# Substitutions in a minibinder against the DNA-binding protein HU-beta

A proline sits at the tip of the arginine-rich arm of HU-beta, a DNA-binding protein from Streptosporangiaceae. That arm and the strands leading into it form the site for a helical minibinder of 82 residues.

Target sequence: MNKTELIAAVAERLDIHKTTAEAAVTAVLDTIRTAVASGDRVQVIGFGTWEASHKPARQGRNPSTGETIHIAESRVPRFKPGTEFKALVNKTPAAR

Starting binder sequence: MSEIEKIKKAFDELKELFKEAMLLVADSYKKMYLVYNLYGDLARDIAEEFESDDEEIKKETEKLYNEFEKTAEEVLEELKSQ

A model of the two together, with the target as the first chain:
């Protein structure tokens, strides 16, 4: 499922025009992106949390020369699923 | 197991595997540097996975990460000197 298919599914579910669903879905995604980029968290109870996680700086080595390379700290966007979401995904993959 | 115990176990296991991998590649400086870099990145991933707003967890994760980095440098330099 891509973004266009997601929008169409939302439009069908709510019985609304696709352009209205597109505006709503885009606004949600942009709000999450902007909040996380500014260092805020977006927590939806029962679903999960969007946030920026921190990767610490470290010293690496150039494999060819052995020279020390500084690897800067960085922030990475993450989605951390809630317990309910994890359980739902694991509950019945298929009885085997 | 507490969150602190999970973090300690993760770094202890990474350190043990790193030391074993370094011994296997100790015949090549290039291979040692590649293993050193790989396990440094894995340590960063562990520290990132356990990131928390809890101050005790933050301090313990930073401490264990820094201890891994120090150990990794010491192992690399010791094997290079042999």

The binder lays its second helix along the arm, from the tip proline, P63, back toward target R78. The following loop and third helix add further contacts. All structures and binding effects described here are computed, not measured. Each mutant is compared with the parent, meaning the best design up to that point, and substitutions always refer to the binder.

## Y33T+E48I

Y33T+E48I is expected to be a much weaker binder than the parent. Binder Y33 lies against target R61, P63 and G66, while E48 hydrogen-bonds to target S53 and pairs with R78. The mutant has no reliable placement on the target, and either substitution, or both, could be responsible.

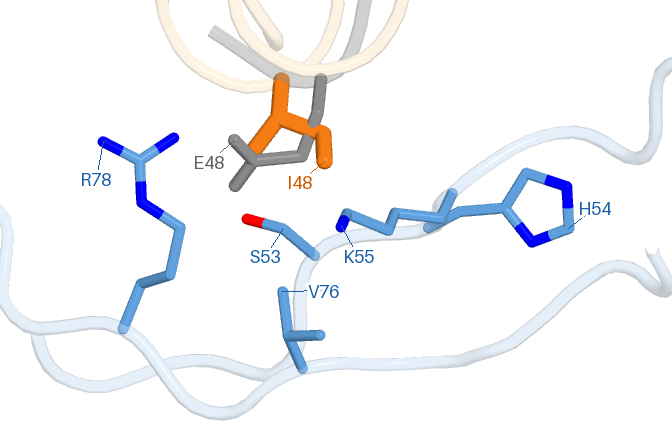
E48I beside target S53, H54, K55, V76 and R78, with the old side chain gray, the new one orange and target residues blue. The close-ups each come from a single predicted structure, whose polar contacts are dashed; some don't hold up in repeat predictions, and the text doesn't count them.

## A47G

With A47G, predicted affinity falls. The parent's alanine, in helix 2, rests its methyl group on target P56, and the glycine mutant cannot be docked with confidence. Glycine may both remove this nonpolar contact and loosen the helix.

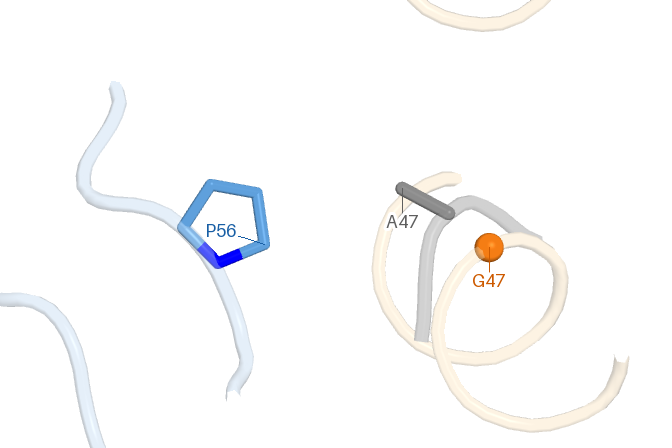
A47G next to target P56.

## E69R

Predicted affinity decreases with E69R. The helix 3 glutamate only grazes target R58 and Q59, and the mutant's binding mode is uncertain. A positive charge is plausibly unwelcome so near R58.

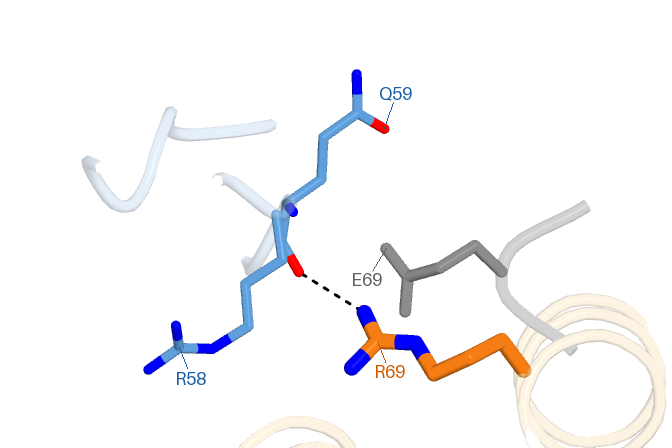
E69R near target R58 and Q59.

## R44E+E69D

R44E+E69D makes predicted affinity fall sharply. In the parent, R44 extends from helix 2 along target K55, P56 and R58 and hydrogen-bonds to the backbone of P56 and A72, whereas E69 is peripheral. No dependable complex emerges, and this pair alone cannot apportion the loss.

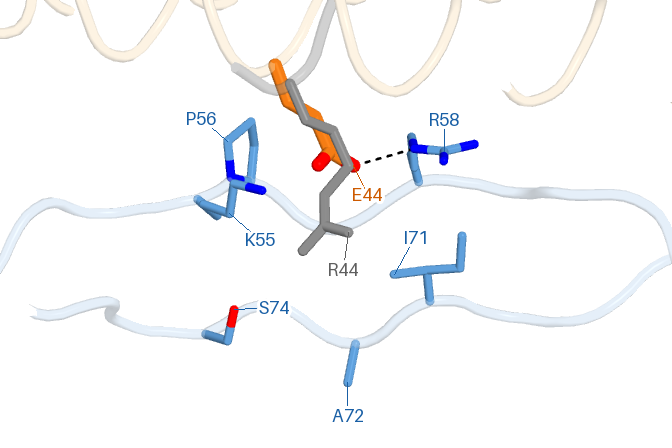
R44E among target K55, P56, R58, I71, A72 and S74.

## R44E

R44E alone is expected to be a weaker binder. Glutamate replaces a like-charge approach to target R58 with a salt bridge, but gives up arginine's backbone hydrogen bonds. Binder Y36 also loses its bond to target Q59, and A47 its packing on P56. Gripping the backbone appears to matter more here than matching charge. The steeper fall of the preceding mutant suggests that E69D adds its own cost.

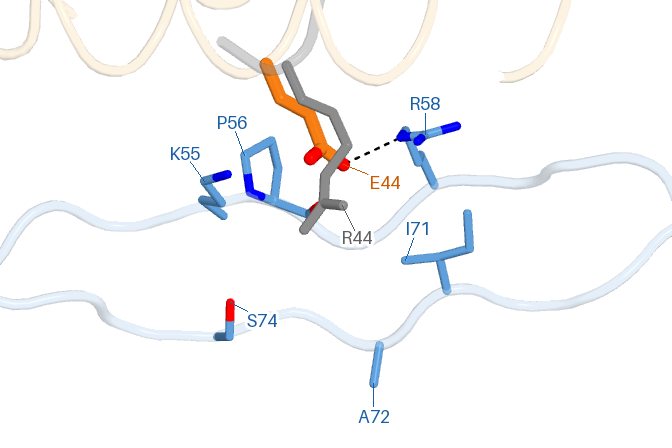
The single substitution R44E with target K55, P56, R58, I71, A72 and S74.

## G40E

For G40E, predicted affinity decreases. This helix 2 glycine just brushes target R58, and the mutant finds no convincing position. Although glutamate could complement the arginine, there may be too little room for it.

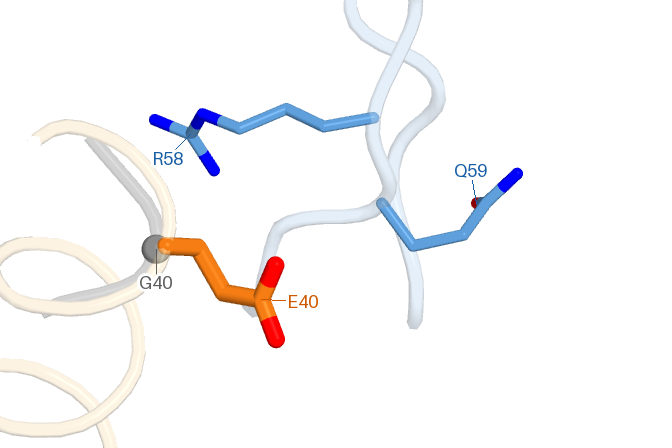
G40E beside target R58 and Q59.

## N37E

N37E is expected to be a far weaker binder. In helix 2, N37 hydrogen-bonds through its own backbone to target R58 and through its side chain to the backbone of R61. The mutant's pose is unresolved. An amide can donate a hydrogen bond where a carboxylate cannot, which may explain why an acid fares poorly even between arginines.

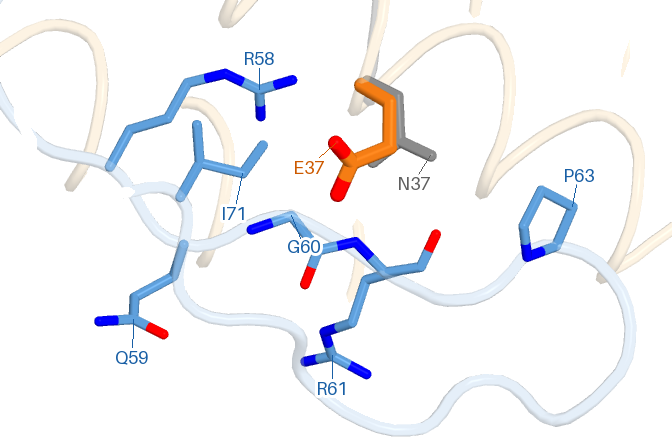
N37E laid onto the parent's pose, with target R58, Q59, G60, R61, P63 and I71.

## E73D

Predicted affinity is essentially unchanged by E73D, and the parent is retained. E73, in helix 3, forms a salt bridge with target R61, while the shorter aspartate makes no persistent contact. The bridge seems dispensable, perhaps because binder E77 also pairs with R61.

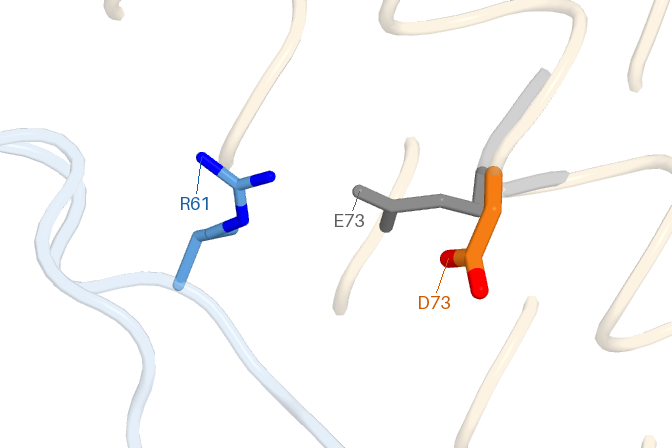
E73D near target R61.

## R44H

With R44H, predicted affinity falls. The complex is no longer modelled with confidence. Histidine probably lacks the reach to bond with the backbone of target P56 and A72 as arginine does, a limitation it would share with glutamate.

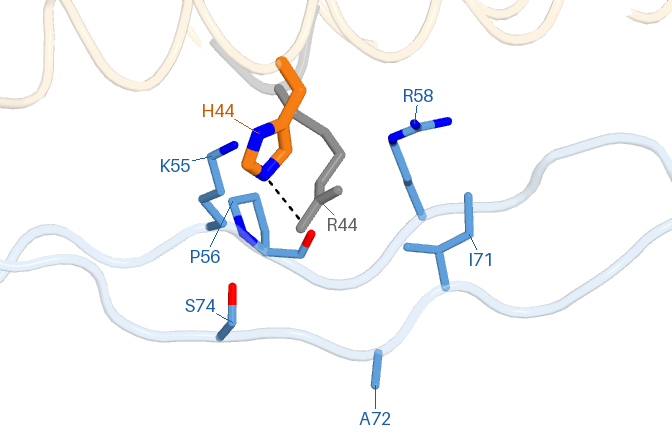
R44H among target K55, P56, R58, I71, A72 and S74.

## D45Q+E73Y

Predicted affinity decreases steeply for D45Q+E73Y. The pair removes the acids that bridge to target K55 and R61, respectively, and leaves the docking uncertain. Since E73D forfeits its bridge without penalty, possible causes are neutralizing position 45, the bulk of tyrosine, or the overall loss of negative charge.

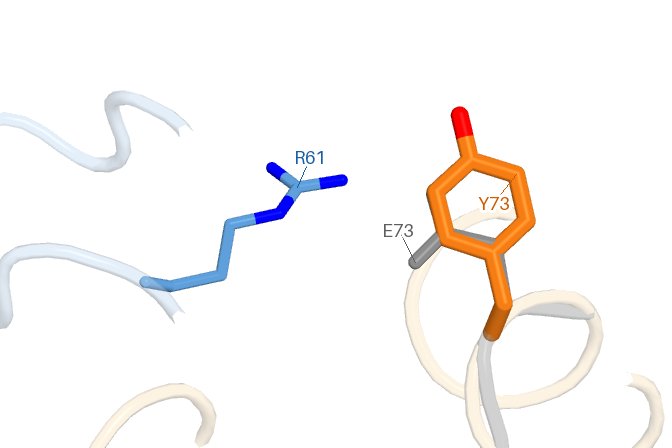
E73Y laid onto the parent's pose, beside target R61.

## E48D

E48D is expected to be a weaker binder. Aspartate keeps the hydrogen bond to target S53 and the salt bridge to R78, and adds a backbone bond to R78. However, it packs only against K55, whereas glutamate also covers S53, H54, V76 and R78. Nonpolar contact may count for more here than charge.

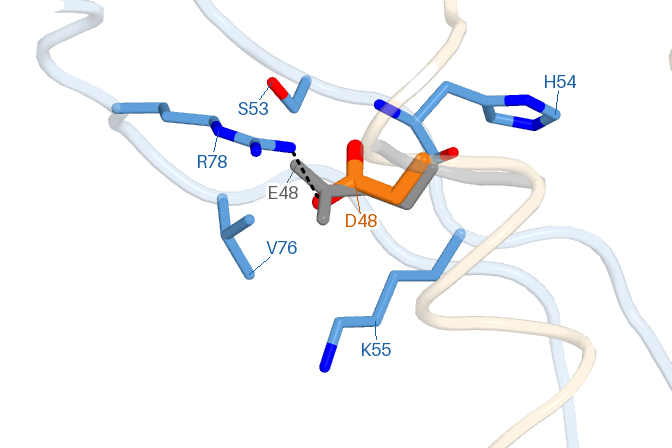
E48D with target S53, H54, K55, V76 and R78.

## Y65L

Y65L makes predicted affinity decrease. The helix 3 tyrosine lies on target P56 and hydrogen-bonds to the backbone of A57. Leucine still touches P56 but has neither ring nor hydroxyl, and binder Y36 loses its bond to target Q59. This mutant alone cannot tell which missing feature matters.

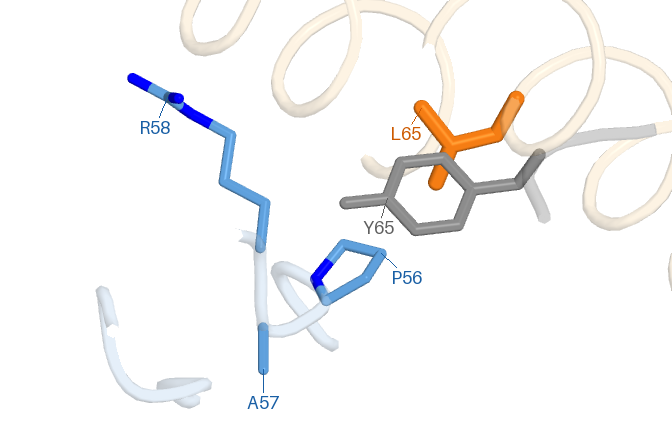
Y65L beside target P56, A57 and R58.

## E51D

With E51D, predicted affinity rises, and this mutant becomes the parent. Binder position 51, in the loop after helix 2, keeps its packing on target S53 and H54 and its bond to the H54 backbone. Its own backbone now also bonds to target K80. The shorter side chain may seat the loop more closely, despite new like-charge approaches of binder R44 to target K55 and binder D53 to target E51.

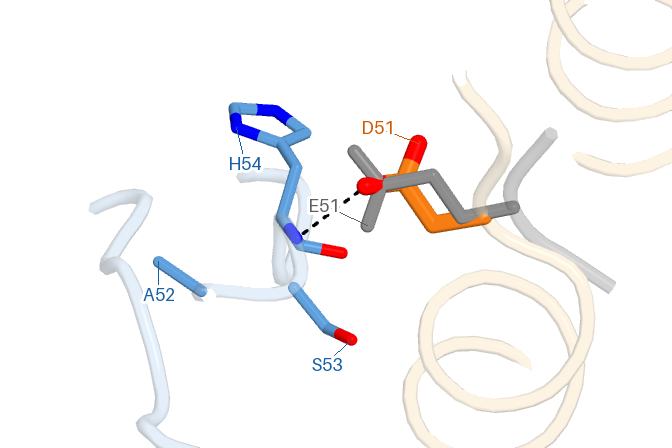
Binder E51D next to target A52, S53 and H54.

## L34M+E48V

L34M+E48V is expected to be a stronger binder, and both substitutions are carried forward. Methionine lies on target P63, as leucine does. Valine gives up the S53 hydrogen bond and R78 salt bridge, but packs against K55 and R78 and bonds to R78 through its backbone. Binder E49 takes over the R78 salt bridge, while binder D41 loses its bridge to R58 in this model. Packing and charge pairing may be better divided between neighbors, although this mutant does not separate the substitutions.

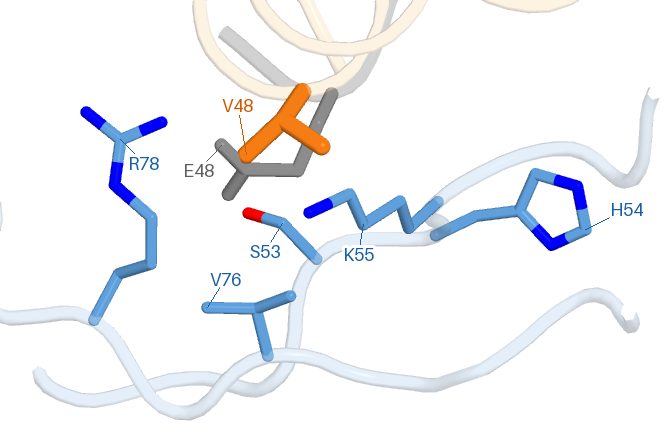
E48V with target S53, H54, K55, V76 and R78.

## Y65F

Predicted affinity increases with Y65F, which joins the parent. Phenylalanine stays on target P56 without the bond to A57. Leucine also lacks that bond yet fares worse than tyrosine in an earlier parent, so the ring is probably the useful feature. Aromatic faces stack well on proline, and the hydroxyl may not repay the cost of shedding water.

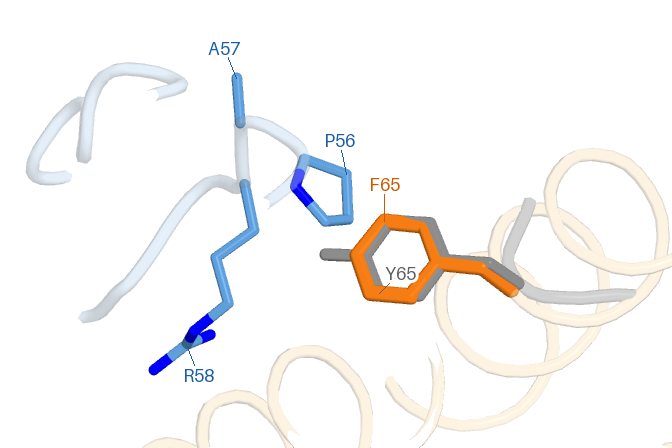
Y65F beside target P56, A57 and R58.

## M34L

M34L leaves predicted affinity about level, so methionine stays. Both side chains rest on target P63, and the loss of binder N37's packing on R61 and E49's backbone bond to R78 has little apparent effect. This reversion suggests that E48V supplies most of the gain in L34M+E48V.

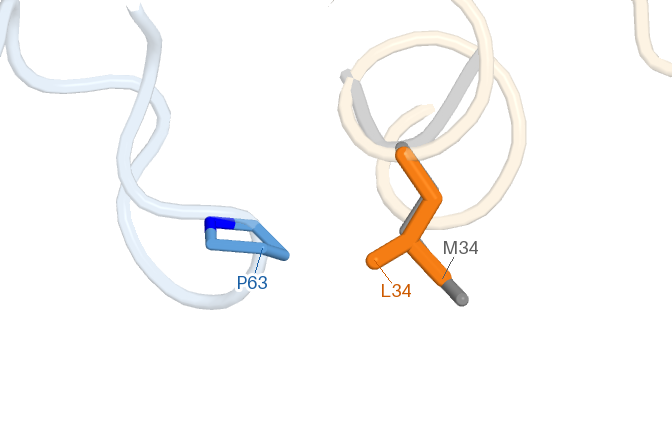
M34L against target P63.

## M34L+V48W

M34L+V48W is expected to be a much weaker binder. Leucine still meets target P63, and tryptophan adds packing on S53 and a bond to the V76 backbone. Elsewhere, binder E49 loses its salt bridge to R78, and Y36 its bond to Q59. Because M34L alone is neutral, tryptophan is the likely cause, its bulk perhaps displacing the helix.

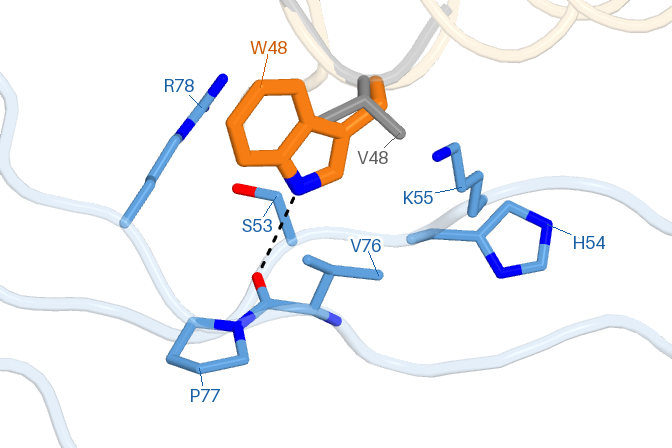
V48W among target S53, H54, K55, V76, P77 and R78.

## The final design and what the target favors

The best design overall is L34M+E48V+E51D+Y65F. It is expected to be a far stronger binder than the starting sequence, and its interface is modelled with confidence. That model shows binder D41 bridging to target R58, but not the bond from D51 to target K80.

Final binder sequence: MSEIEKIKKAFDELKELFKEAMLLVADSYKKMYMVYNLYGDLARDIAVEFDSDDEEIKKETEKLFNEFEKTAEEVLEELKSQ

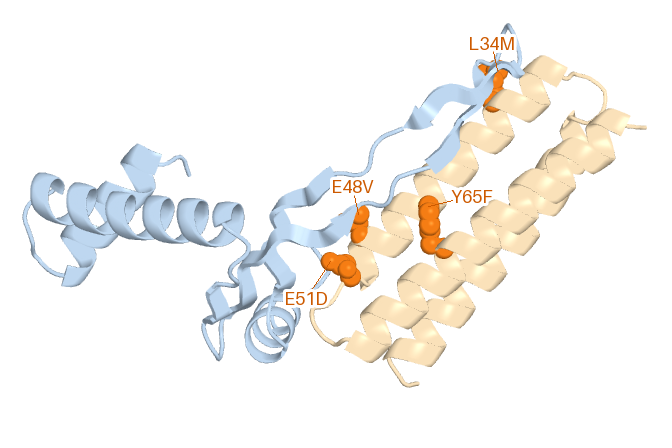
The final complex, with the target pale blue, the binder pale orange and side chains that differ from the start as orange spheres.

The predictions favor a helix that hydrogen-bonds to the arm's backbone, using an amide at binder position 37 and a long arginine at 44, with Y36 also contributing. The target's prolines favor nonpolar cover: A47 and an aromatic ring at 65, preferably phenylalanine, on P56, and methionine or leucine at 34 on P63. Y33 also covers P63, though it is never changed alone.

Position 48 favors compact, nonpolar valine, with neighboring E49 pairing with target R78, and binder position 51 favors aspartate over glutamate. Acids at 41, 45, 53, 73 and 77 meet the target's basic residues, although the bridge from 73 appears optional.

The predictions argue against adding acid wherever an arginine is near, since glutamate at 37, 40 or 44 lowers computed affinity. They also disfavor histidine at 44, glycine at 47, aspartate or tryptophan at 48, leucine at 65 and arginine at 69.